A binder for this site on a phage integrase family protein from Riemerella faces a mixed surface, where greasy side chains lie among charged ones on helices, strands and loops. It has to cover the former without stranding the latter away from water.

Target sequence: MKNKIILDNKIIDYVCQELRDRIEKKYPPYKSYINFIYEYGCRINELFDFRISYNAEINKVEIIPQKKNNTRILEVTKPEVLKWIEEINMTQPLFHLNKRNLQRIIEVEMPINGLMCGNKKIGGHIFRHNYIKKMEEKGYSIEKMDLIMGYTTQSVANTYAVSEIYYKN

Starting nanobody (VHH): QVQLQESGGGLVQAGGSLRLSCAVSGIISKKALFYWYRQAPGKQRELVAIILGEGTRVYADSAKGRFTISRDNTKNTVYLQMDNLKPEDTAVYYCNALPKGEDYWGQGTQVTVSS

Structures and effects here come from computation, and none has been measured. Numbering runs sequentially along each chain, with no antibody scheme. All mutations are in the nanobody, and each mutant is compared with the template, the best design so far.

## Position 101

Can I order Gly101Ala without worrying about losing binding? No, predicted binding drops sharply. Gly101 in CDR3 only grazes target Arg22, and the mutant has no reliable placement on the target. So slight a contact does not explain the loss.

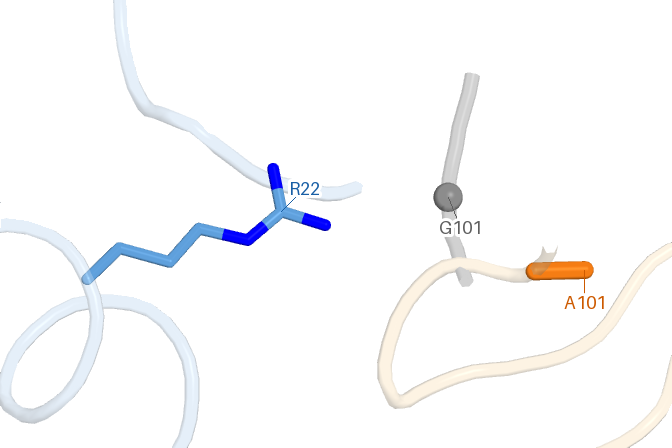
Gly101Ala beside target Arg22, with the old side chain gray, the new one orange and target residues blue. The close-ups each come from a single predicted structure, whose polar contacts are dashed; the text goes by what most predictions agree on, which may be fewer bonds.

## Positions 33 and 52

Would Leu33Met with Leu52Phe tighten or loosen the grip? Loosen it greatly, the model predicts. Leu33 in CDR1 and Leu52 in CDR2 both rest on target Ile11 and Tyr14, and Leu52 also reaches target Lys10. The replacements are hydrophobic too, yet no dependable complex emerges, so shape may matter here.

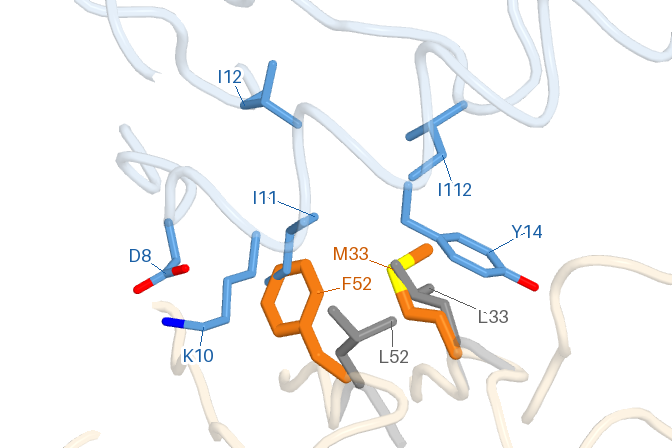
Leu33Met and Leu52Phe near target Lys10, Ile11 and Tyr14.

## Position 50

Does Ile50Glu represent an improvement? No, a large predicted regression. Ile50 in CDR2 lies against target Ile11, and the mutant finds no convincing fit. Glutamate probably pays to shed its water against a side chain that offers no polar partner.

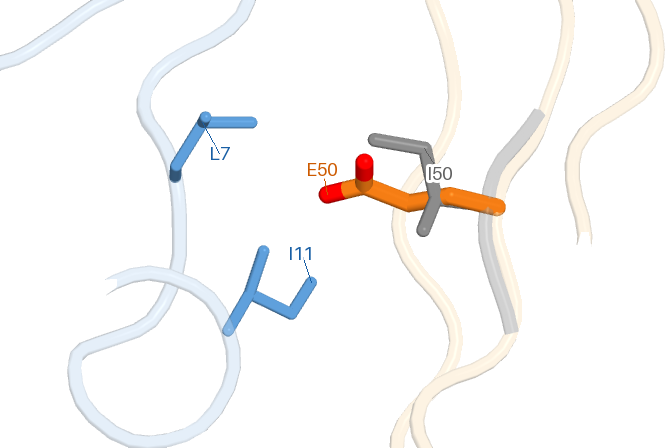
Ile50Glu near target Leu7 and Ile11.

## Positions 31, 32, 52 and 99

Can I safely order Lys31Tyr, Ala32Asp, Leu52Ile and Pro99Thr together? No, computed binding falls steeply. Lys31, Ala32 and Pro99 only brush target Tyr14, whereas Leu52 packs against it. The mutant's placement is uncertain, and no single mutation can be blamed.

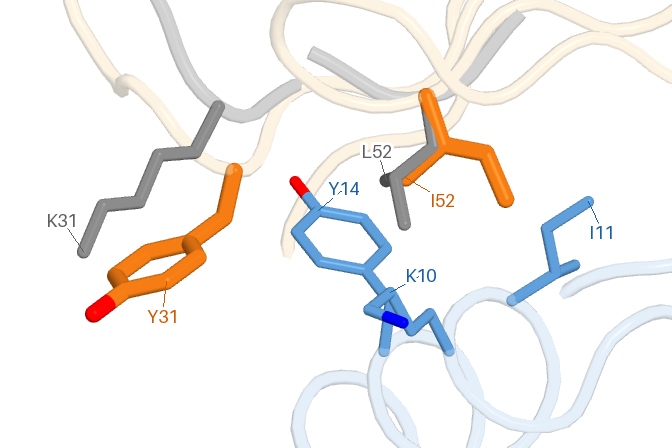
Leu52Ile and Lys31Tyr near target Lys10, Ile11 and Tyr14.

## Positions 33 and 102

Would Leu33Pro with Glu102Thr tighten or loosen the hold? A much looser hold is expected, with no trustworthy complex. Glu102 in CDR3 has no lasting target contact, so suspicion leans toward proline, which gives up leucine's reach to target Ile11 and Tyr14 and may distort the backbone.

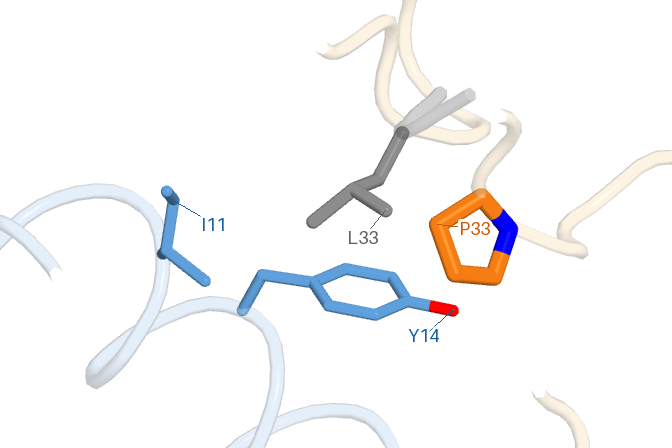
Leu33Pro near target Ile11 and Tyr14.

## Positions 50 and 52

Is Ile50Phe with Leu52Gly an improvement? No, it is predicted to be far worse. Both original side chains cover target Ile11, and the mutant does not settle into a clear position. The ring may crowd this patch, or glycine may leave it bare.

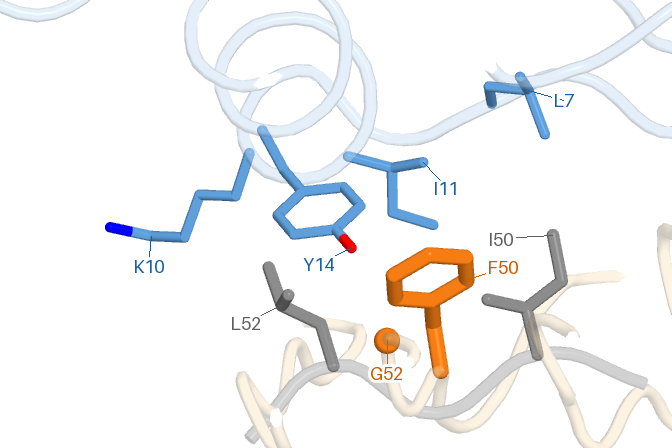
Ile50Phe and Leu52Gly near target Leu7, Lys10, Ile11 and Tyr14.

## Position 98

Can I order Leu98Asp without risking binding? No, modelled binding drops heavily. Leu98 in CDR3 nestles against target Tyr14, Pro111 and Ile112, and with aspartate no credible complex forms. A short, charged side chain probably cannot replace that nonpolar packing.

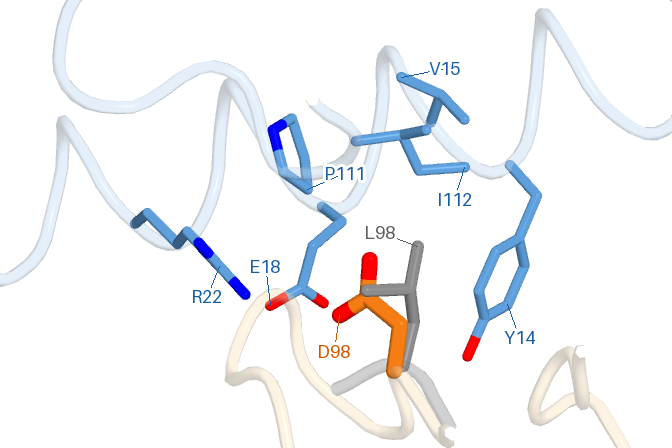
Leu98Asp near target Tyr14, Glu18, Pro111 and Ile112.

## Position 58

Would Val58Ser tighten or loosen the grip? Tighten it, by prediction, and this mutant becomes the template. Val58 in CDR2 leans on target Ile11, whereas serine hydrogen-bonds to the backbone of target Ile6 and Asp8 and packs against target Leu7. Its small hydroxyl seems to satisfy backbone groups that valine cannot.

Framework residues Glu46 and Ser62 also gain hydrogen bonds to target Asn3, and Asp61 to target Lys4, although Leu98 leaves target Ile112.

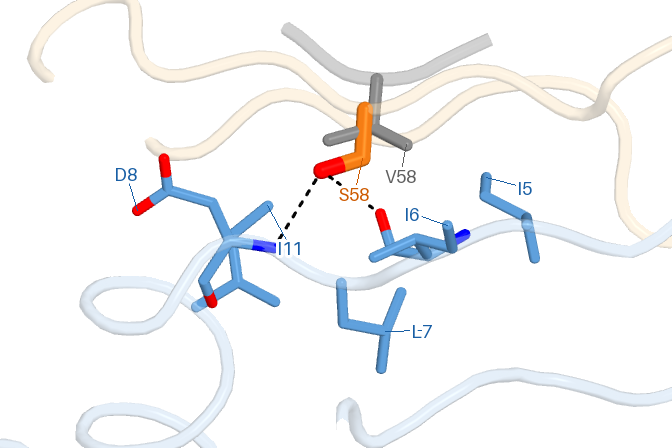
Val58Ser near target Ile6, Leu7, Asp8 and Ile11.

## Positions 54 and 58

Does Glu54Asp with Ser58His improve on the template? No, it is a severe computed regression, with no reliable binding position. Glu54 in CDR2 makes no persistent target contact. The likelier cause is histidine, which may be too bulky to reach the target backbone as serine does.

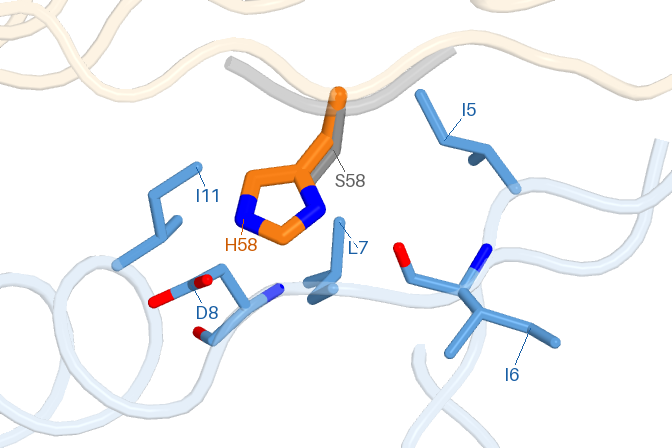
Ser58His near target Ile6, Leu7 and Asp8.

## Positions 56, 99, 100 and 101

Can I order Thr56Ile, Pro99Val, Lys100Ser and Gly101Ala together without losing binding? Yes, binding is predicted to improve, and all four pass into the template. Ile56 in CDR2 keeps threonine's contacts with target Asp8 and Ile11 and adds target Lys10. Val99, like proline, only skims target Tyr14 and Glu18.

Ser100 and Ala101 make new backbone hydrogen bonds with target Glu18. Ala101 also bonds to target Arg22 and packs against it and target Asp21, while Lys31 now bonds to and rests on target Tyr14. Gly101Ala fared badly alone in the starting design, so its effect apparently depends on the surrounding sequence.

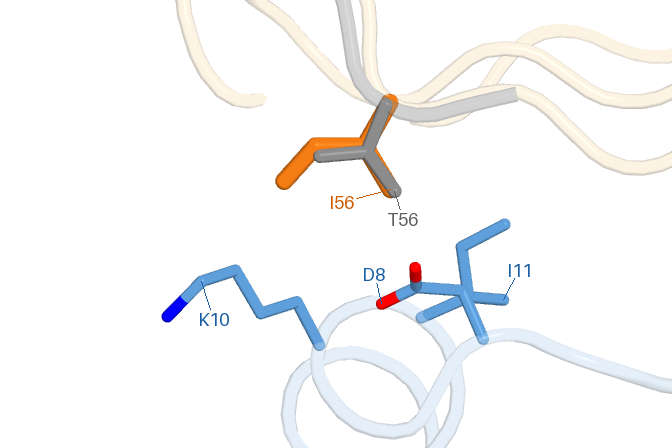
Thr56Ile near target Asp8, Lys10 and Ile11.

## Position 101 again

Would Ala101Gly tighten or loosen the hold? Loosen it, in the model. Glycine keeps the backbone hydrogen bonds with target Glu18 and Arg22 but loses the packing against target Asp21 and Arg22. Lys31 and Leu98 also lose contacts with target Tyr14. In this template, alanine's methyl group therefore contributes, perhaps by steadying the loop as well as filling space.

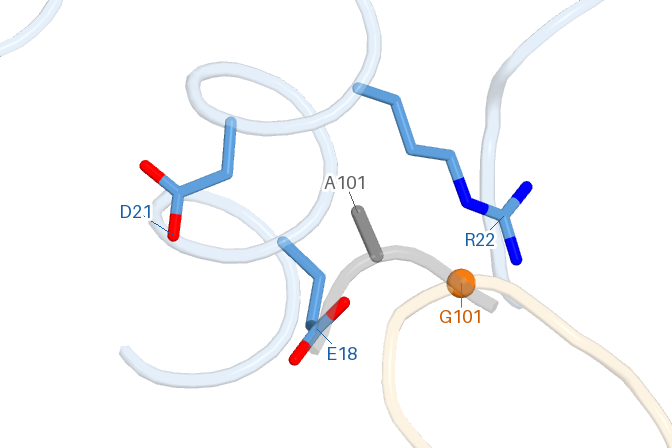
Ala101Gly near target Glu18, Asp21 and Arg22.

## Position 30

Does Lys30Ser represent an improvement? No, predicted binding is about the same, so the template keeps lysine. Neither side chain at this CDR1 position touches the target consistently. Neighboring Lys31 loses its packing against target Tyr14, at no evident cost.

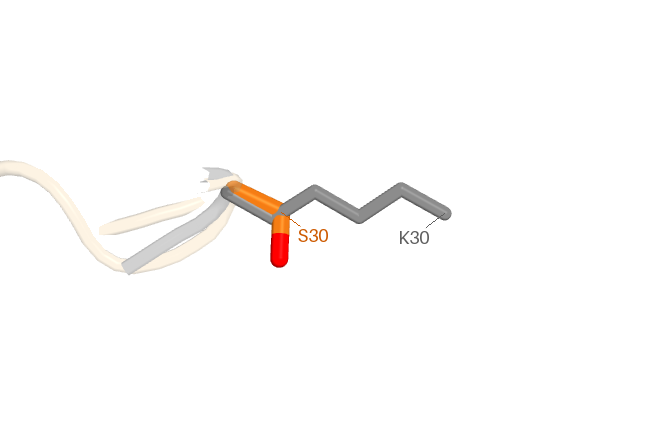
Lys30Ser, with no target residue close enough to be drawn.

## Positions 31, 33, 100 and 101

Can I safely order Lys31Thr, Leu33Trp, Ser100Lys and Ala101Trp together? No, expect a steep drop in binding. The template uses Lys31 and Leu33 against target Tyr14, and Ser100 and Ala101 against target Glu18. The mutant has no dependable fit. The tryptophans may overfill close contacts, though their effects are not isolated.

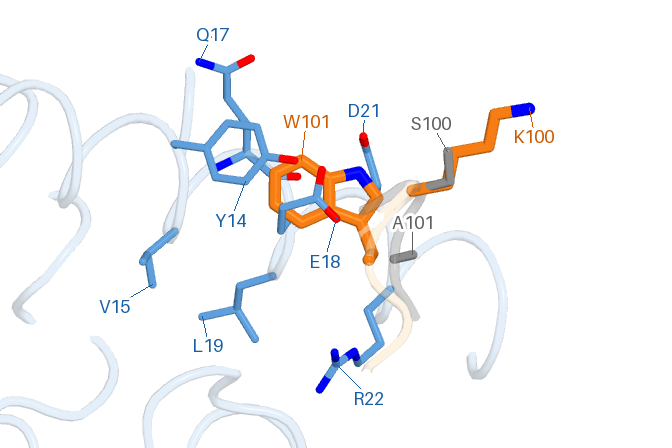
Ala101Trp and Ser100Lys near target Glu18, Asp21 and Arg22.

## Positions 32, 50, 57 and 101

Would Ala32Ser, Ile50Phe, Arg57Lys and Ala101Ser tighten or loosen the grip? Loosen it considerably, by prediction, leaving the placement unresolved. Ala32 and Arg57 hardly meet the target, whereas Ile50 covers target Ile11 and Ala101 sits against target Asp21 and Arg22. Ile50Phe again accompanies a large loss, but it is never tested alone.

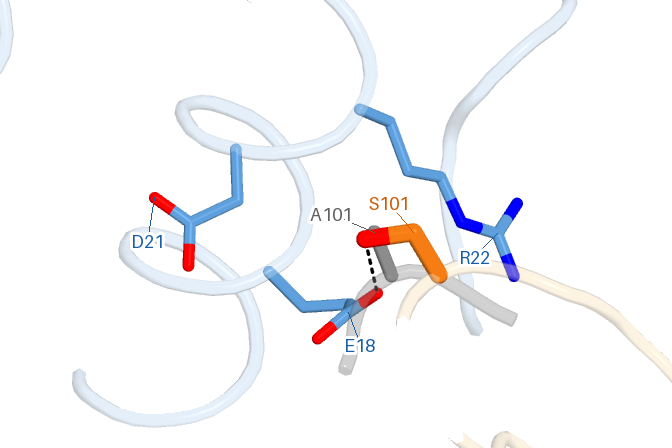
Ala101Ser near target Glu18, Asp21 and Arg22.

## Positions 35 and 58

Is Tyr35Arg with Ser58Thr an improvement? No, a major modelled regression. Tyr35 in CDR1 packs against target Ile112, which arginine merely brushes. Thr58 keeps a hydroxyl but loses serine's hydrogen bonds to the target backbone, perhaps because its extra methyl gets in the way. Lys31 also lets go of target Tyr14, and Leu33 of target Ile11. Either mutation could be responsible.

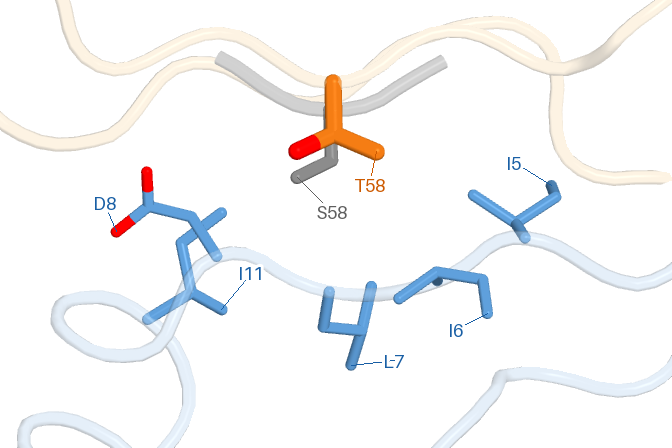
Ser58Thr near target Ile6, Leu7 and Asp8.

## Positions 28 and 35

Can I order Ile28Thr with Tyr35Trp without worrying about binding? Yes, predicted binding improves, and both are kept. Position 28 in CDR1 has no regular target contact before or after. Trp35 lies against target Ile112 as tyrosine does, and its broader ring may cover it better, though the pair is not separated. The gain comes despite Asp61 and Ser62 losing their hydrogen bonds at target Asn3 and Lys4.

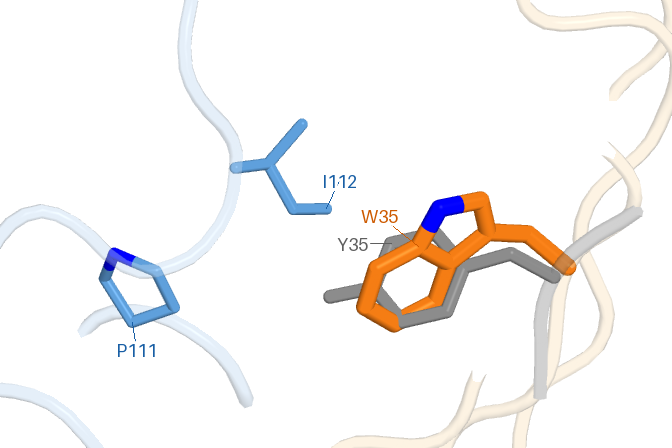
Tyr35Trp near target Pro111 and Ile112.

## What the target wants

The best design carries Ile28Thr, Tyr35Trp, Thr56Ile, Val58Ser, Pro99Val, Lys100Ser and Gly101Ala. It is predicted to bind far better than the starting nanobody, with a confidently modelled interface.

Final sequence: QVQLQESGGGLVQAGGSLRLSCAVSGITSKKALFWWYRQAPGKQRELVAIILGEGIRSYADSAKGRFTISRDNTKNTVYLQMDNLKPEDTAVYYCNALVSAEDYWGQGTQVTVSS

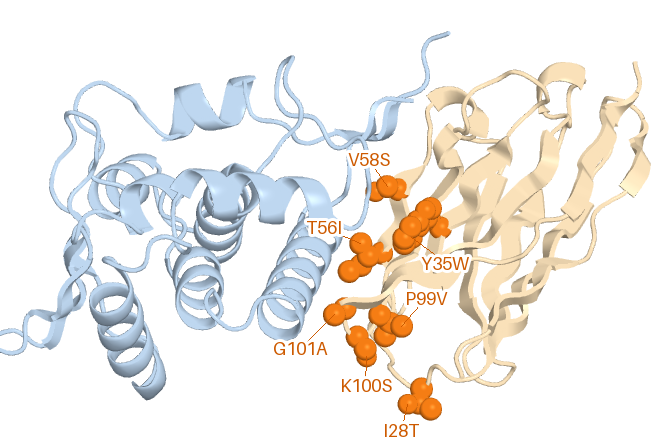
The final complex, with the target pale blue, the nanobody pale orange and side chains that differ from the start as orange spheres.

The predictions favor medium-sized aliphatic side chains around target Ile11 and Tyr14, supplied by the nanobody's Leu33, Ile50, Leu52 and Ile56. They favor Leu98 against target Tyr14 and Pro111, and an aromatic ring at nanobody position 35 over target Ile112. Framework Leu47 and Ala60 extend the nonpolar contact to target Ile5, though neither is varied.

At the polar edges, the predictions favor small residues. Ser58 reaches the backbone of target Asp8, while Ser100 and Ala101, in the company of Ile56 and Val99, make backbone hydrogen bonds with target Glu18. Ala101 also meets target Arg22, which forms a salt bridge with the nanobody's Asp103.

The clearest thing to avoid is an acidic side chain at nanobody position 50 or 98. Larger residues at 33, 50, 52, 58 or 101 also look risky, although most of that evidence comes from combined mutations.